# Substitutions in a minibinder against a bacterial DUF2188 domain-containing protein

Target sequence: MVSDAVELFVLRNGDRWTVMSDGIVRGRFDYKIDAEEAAIRMAKGARAKGRPSGVMSPDGGSQMRQVWPN

Starting binder sequence: DLSKYGLTKKDLEKRVDYWEKNGATSWIKKDKNGNVIFFLYIKKSKKDKKKVLVYLIFGKDGELYGKKIEVDANITKEELIEKIIKAVEKQ

The predicted pose of the binder on its target:
Amino acid sequence: MVSDAVELFVLRNGDRWTVMSDGIVRGRFDYKIDAEEAAIRMAKGARAKGRPSGVMSPDGGSQMRQVWPN
Amino acid sequence: DLSKYGLTKKDLEKRVDYWEKNGATSWIKKDKNGNVIFFLYIKKSKKDKKKVLVYLIFGKDGELYGKKIEVDANITKEELIEKIIKAVEKQ
């Protein structure tokens, strides 16, 4: 079994924004931009350790788009 | 049961049909207050072209829970729908 990229998801939950990866909550933030910045930092950290990574964030509708790498 | 997350089999069929035609799909289902209750993301593995990655996130009782499933790239859409249904029922 080969593990693929670390995908970090930025998702709204109530009044907060949650960063999730590998089924685990990694952080909760008051603002989407803060969650995205944290997710990007985590993705960059994963790449420094040799794992491909990316960040998905909602585009305002019912879909996600890759916000990093851009 | 899919209704626990406000889902129908037809919802899943539609998103899986989209994946089959386009190679990827993402879909966020929210409750009336904007809370994520279900998230589905399907993509082909970049490192292993024989695999497809399915990411699921469930919202329940103010918390989010996630699961990642790896399936064979040869999987039919009917088989994929069934695996997603089983994953939802286990949650």

All structures here, and all judgments of whether a change strengthens, weakens or preserves binding, come from computation rather than measurement.

## 1. S to R at position 45

The binder's loop residue S45 hydrogen-bonds to target D4. With R there, the predicted grip is about the same. R45 lies against D4 and forms a salt bridge, but an exposed charge pair may be worth little more than the bond it replaces. The starting design remains the incumbent.

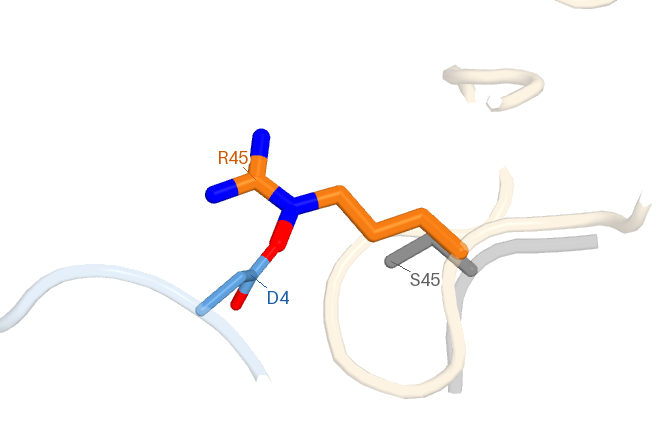
S to R at position 45 near target D4, with the old side chain gray, the new one orange and target residues blue. Dashes in these pictures mark polar contacts in a single prediction; only those that persist from model to model count as bonds in the text.

## 2. Y to R at position 55

Y55, on the binder's third strand, rests against target E7 and F9. Changing it to R loosens the predicted grip, and the variant is dropped. No reliable bound arrangement emerges, so one can only infer that a flexible, charged chain covers F9 less well than an aromatic ring.

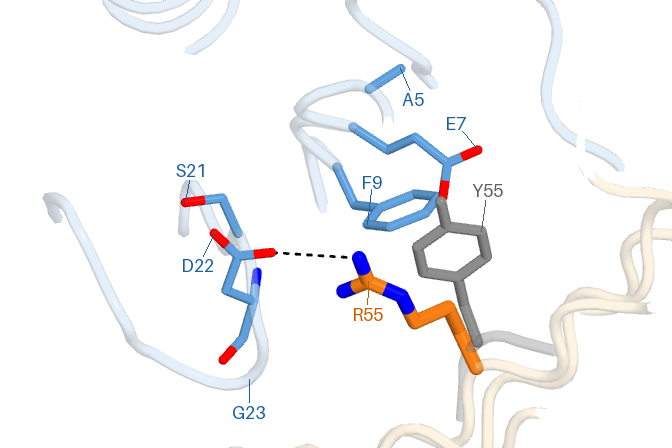
Y to R at position 55, with target residues including E7 and F9.

## 3. S to D at position 45 and V to I at position 88

Binder S45 bonds to target D4, while V88, in the binder's second helix, makes no lasting target contact. This variant is probably the stronger binder and becomes the incumbent.

D45 hydrogen-bonds to target S3, and I88 stays off the interface. Binder K47 gains a salt bridge to target D4 and a bond to the target's G50 backbone, while binder K46 comes near the like-charged target R47. Binder V36 loses its backbone bond to target R12. A repositioned loop may explain the gain, but neither substitution can be credited alone.

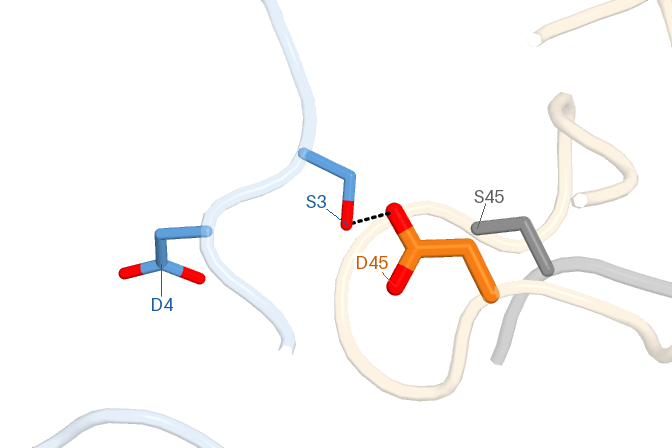
S to D at position 45, with target S3 and D4.

## 4. I to Q at position 28 and Y to R at position 55

On the binder's first strand, I28 contacts target P58 and M64 and pairs its backbone with target S62. Binder Y55 covers target E7 and F9. Together the substitutions severely compromise predicted affinity and are discarded. The complex cannot be modelled with confidence. Both put polar groups on largely nonpolar surface, and the earlier result at position 55 means Q28 need not be responsible.

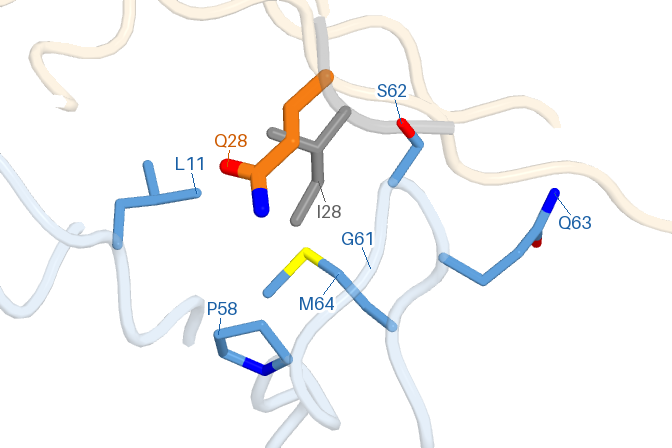
I to Q at position 28, with target residues including P58, S62 and M64.

## 5. K to E at position 46

The binder's loop residue K46 sits close to target R47, another positive charge. With E there, the complex is predicted to be much tighter, and this variant becomes the incumbent. E46 forms a salt bridge with R47 and leans on target P52. Turning repulsion into attraction likely outweighs the contacts lost elsewhere, between binder I28 and target P58 and between binder E63 and target R28.

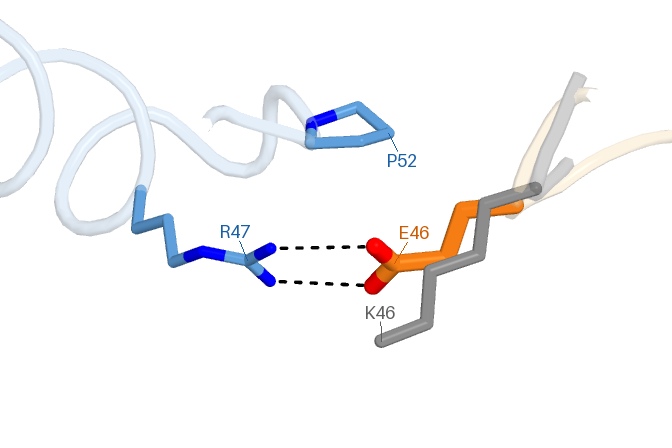
K to E at position 46, with target R47 and P52.

## 6. S to E at position 26

S26, on the binder's first strand, hydrogen-bonds to the backbone of target M64. The E variant is expected to bind about as readily as the incumbent, which stays. E26 lies against target M56 instead, and binder W27 and I28 lose their contacts with target S62. The new packing may offset these losses, or this edge may tolerate some rearrangement.

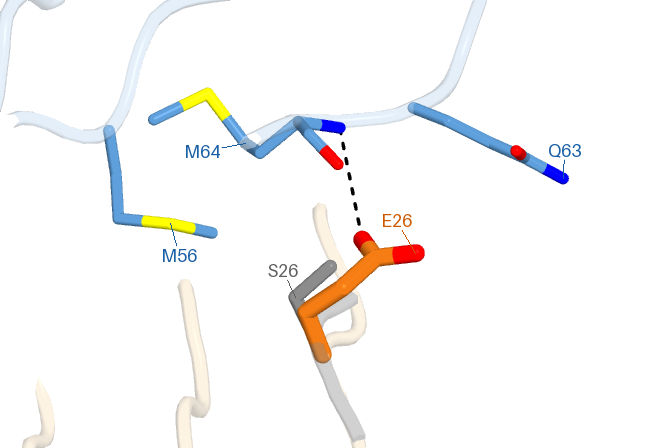
S to E at position 26, with target M56, Q63 and M64.

## 7. F to L at position 39

F39, on the binder's second strand, sits against target F9 and M64. With L there, the modelled grip is far tighter, and the variant takes over as incumbent.

L39 keeps both partners and also reaches target L11, which binder L64 stops touching. Binder S26 settles against target M64, binder K30 bonds to the target's G61 backbone, and binder N35 trades a bond to target G14 for contact with target R12. The smaller, branched side chain probably fits this hydrophobic patch better than a rigid ring.

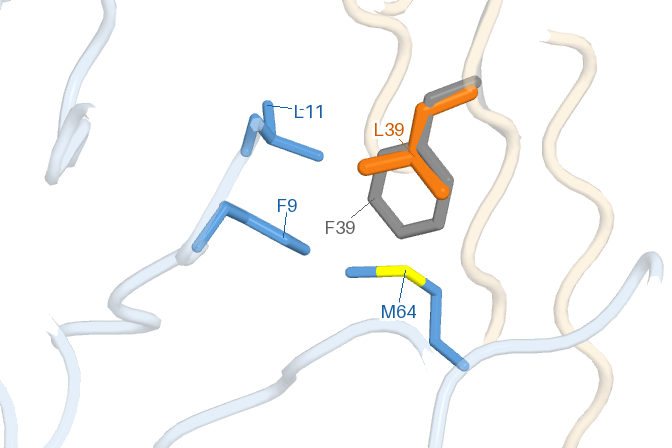
F to L at position 39, with target F9, L11 and M64.

## 8. G to S at position 62

The binder's loop residue G62 only grazes target N13. Replacing it with S leaves the predicted grip essentially unchanged, so the incumbent stands. S62 brushes target N13, G14 and R28, and the backbone of binder E63 gains a bond to N13. These peripheral contacts seem too light to matter.

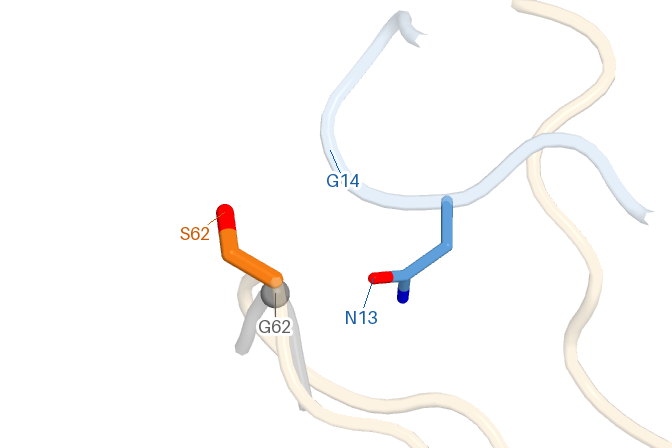
G to S at position 62, with target N13 and G14.

## 9. K to R at position 30 and L to R at position 39

K30, on the binder's first strand, bonds to the target's G61 backbone, and binder L39 nestles among target F9, L11 and M64. The variant is probably a far weaker binder and is set aside. It yields no dependable model of the complex. Burying a charge at position 39 is a likelier cause than the conservative change at 30, though the two are not separated.

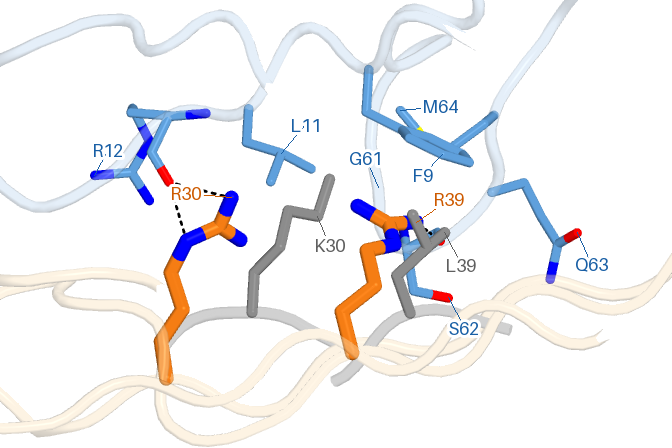
L to R at position 39 and K to R at position 30, with target residues including F9, L11, G61 and M64.

## 10. N to K at position 35 and E to T at position 46

The binder's loop residue N35 touches target R12 and N13 and hydrogen-bonds to both the side chain and backbone of target D15. Binder E46 pairs with target R47 and contacts target P52. The substitutions sharply reduce predicted affinity and are not kept.

K35 retains only N13, while T46 loses the salt bridge and scarcely reaches P52. Binder K30, K47 and K51 also shed contacts. Each substitution removes well-matched polar interactions, so either could account for the drop.

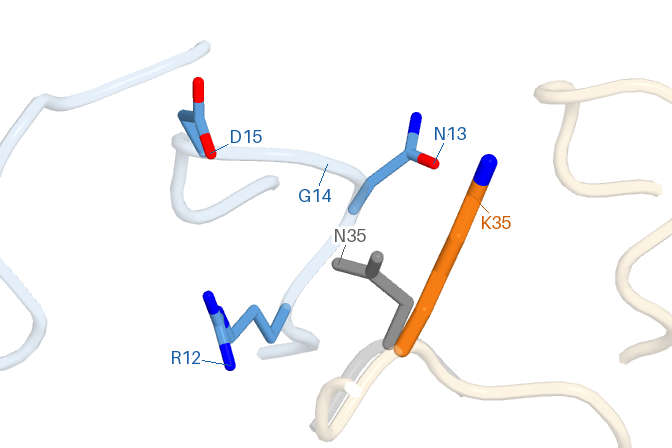
N to K at position 35, with target R12, N13, G14 and D15.

## 11. G to P at position 62 and E to R at position 63

Binder G62 and E63, where a loop enters the fourth strand, only skim target N13. The new complex is likely about as tight as the incumbent's, and neither substitution is retained. P62 and R63 remain just as marginal, which may be why a stiffer backbone and a reversed charge are tolerated together.

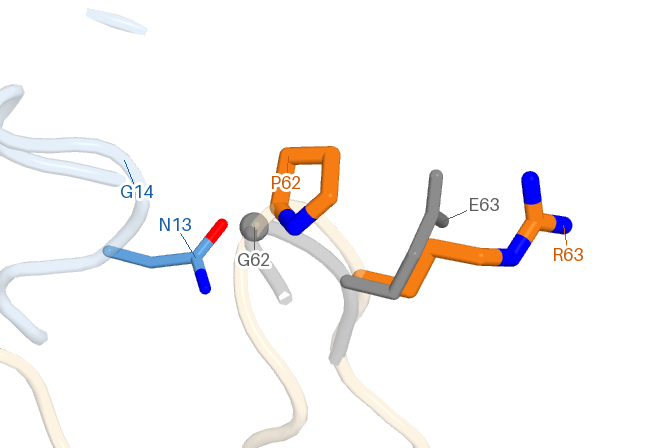
G to P at position 62 and E to R at position 63, with target N13 and G14.

## 12. S to P at position 26

Binder S26 now both touches target M64 and bonds to its backbone. The P variant is expected to associate far less readily and is dropped.

P26 contacts target M56 and M64 without the hydrogen bond, and binder N35 shifts from target R12, N13 and the D15 backbone toward G14. E26 also lacked that bond at little predicted cost, albeit on an earlier incumbent. Proline's constrained backbone, which suits strands poorly, is therefore the likelier explanation.

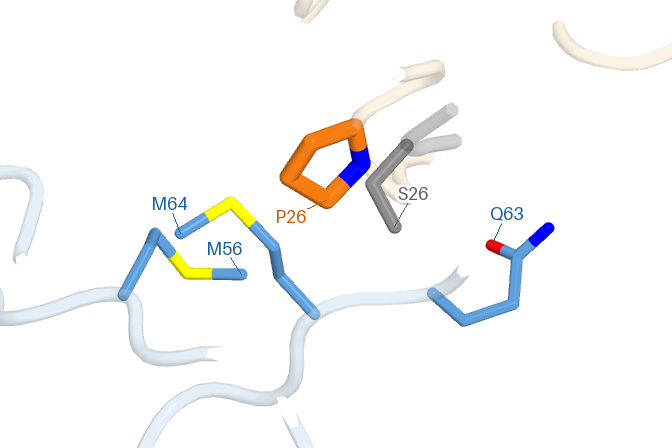
S to P at position 26, with target M56, Q63 and M64.

## 13. L to Y at position 39 and L to S at position 64

Binder L39 contacts target F9, L11 and M64, while L64, on the binder's fourth strand, lies against target N13 and M20. The variant's predicted grip is much looser, and the incumbent stays.

Y39 misses L11, as F39 did, and binder S26 loses hold of target M64. S64 hydrogen-bonds to N13 but leaves M20. Poorer hydrophobic packing at either site could be responsible.

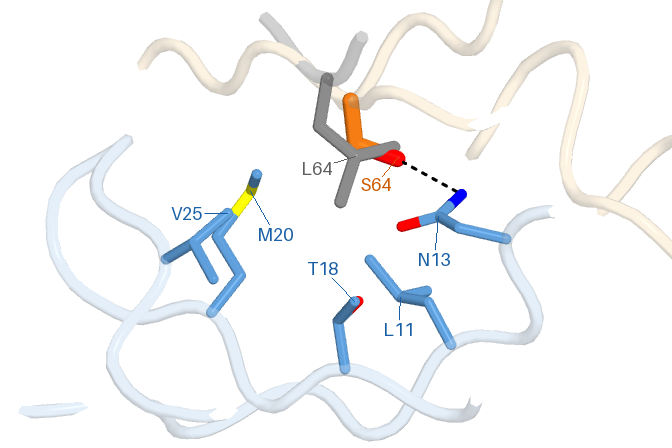
L to S at position 64, with target residues including N13 and M20.

## 14. Y to R at position 55

Binder Y55 still covers target E7 and F9 in the current incumbent. Changing it to R greatly loosens the predicted grip, and the variant is discarded.

R55 touches F9 and forms a salt bridge with E7, but binder K43 loses its own bridge to E7. New contacts from binder W27 to target S62 and from binder K68 to target D22 do not compensate. The variant apparently gives up an aromatic ring merely to relocate a charge pair.

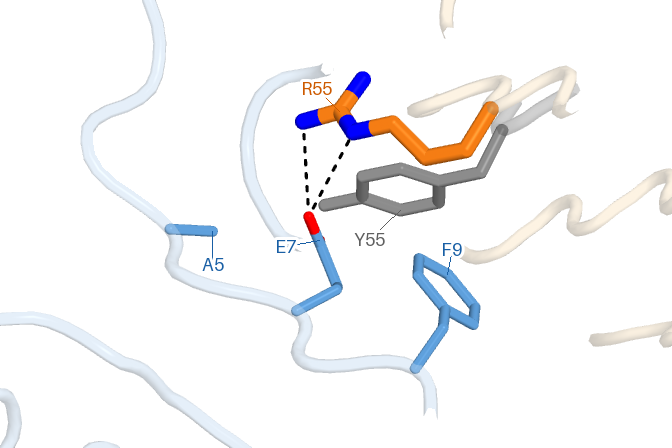
Y to R at position 55, with target A5, E7 and F9.

## 15. K to A at position 47 and L to V at position 64

The binder's loop residue K47 forms a salt bridge with target D4, touches target P52 and bonds to the target's G50 backbone. Binder L64 contacts target N13 and M20. This variant is probably the weaker binder and is not adopted.

A47 keeps only a faint contact with P52, and binder K51 loses its bond to the target's M1 backbone. V64 preserves both of leucine's partners. That points toward the missing lysine, although the shorter valine may contribute.

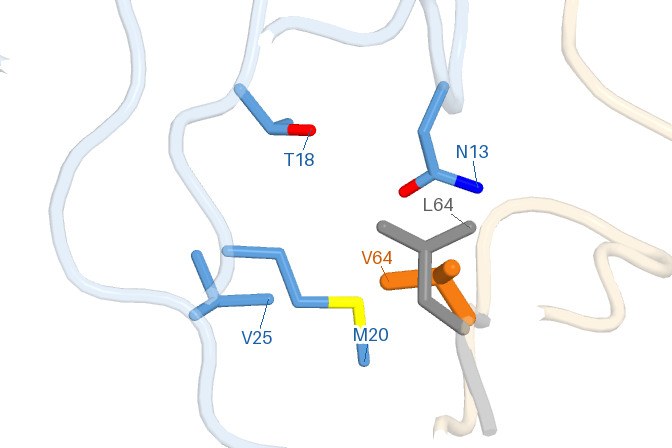
L to V at position 64, with target N13, T18, M20 and V25.

## 16. E to D at position 63

Binder E63 makes only glancing contact with target N13. Shortening it to D leaves predicted affinity about level, and the incumbent is unchanged. D63 has the same charge and the same faint contact, so there is presumably little to gain or lose.

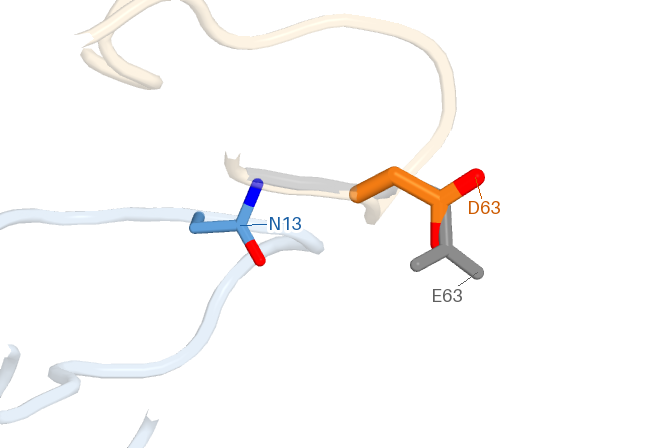
E to D at position 63, with target N13.

## 17. L to D at position 64 and E to Q at position 70

On the binder's fourth strand, L64 contacts target N13 and M20, while E70 lies along target V2 and S3 and bonds to the S3 backbone. The new complex is predicted to be far looser, and the variant is set aside.

D64 loses N13 and puts a charge against nonpolar M20. Q70 only brushes the target's N-terminus, and binder N35 loses target R12 and D15. The misplaced charge and the released terminus are both plausible causes.

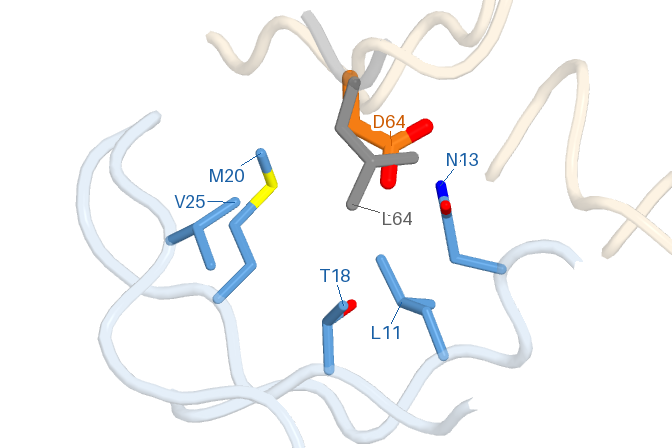
L to D at position 64, with target residues including N13 and M20.

## The resulting design

The best design is variant 7, which is predicted to bind far more strongly than the start, with a confidently modelled interface. It carries F to L at position 39, S to D at position 45, K to E at position 46 and V to I at position 88.

Final binder sequence: DLSKYGLTKKDLEKRVDYWEKNGATSWIKKDKNGNVIFLLYIKKDEKDKKKVLVYLIFGKDGELYGKKIEVDANITKEELIEKIIKAIEKQ

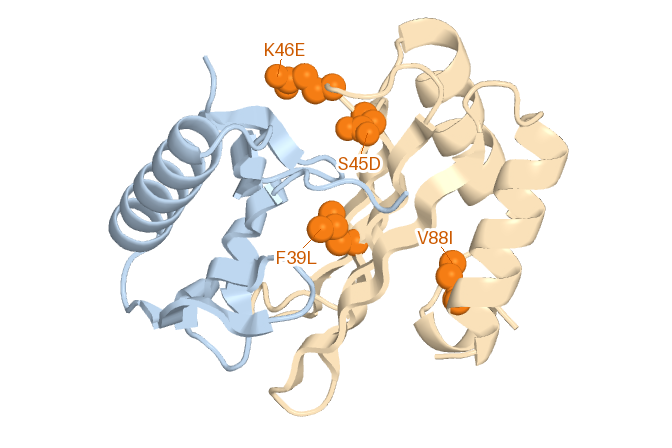
The final complex, with the target pale blue, the binder pale orange and side chains that differ from the start as orange spheres.

## What this target wants from a binder

The predictions favor nonpolar cover over target F9, L11, M20, M56 and M64. Binder position 39 does best with L among the residues tried, and position 55 prefers Y to R. Binder I28, Y41, I57 and L64 complete this surface, though 41 and 57 are untested and 28 and 64 are changed only alongside other positions.

Around that patch, the predictions favor matched polar partners. The clearest is E at binder position 46, facing target R47. Binder K43 pairs with target E7, K47 with target D4, N35 with target D15, and D45 and E70 with target S3, though their separate contributions are unresolved. Binder positions 62 and 63 tolerate every change tried, with no predicted gain.

The predictions argue against a positive charge beside target R47, proline at binder position 26, aromatic rings at 39, and charged or small polar residues on the hydrophobic patch. A new salt bridge is no assurance of better predicted binding, especially when it displaces an existing one.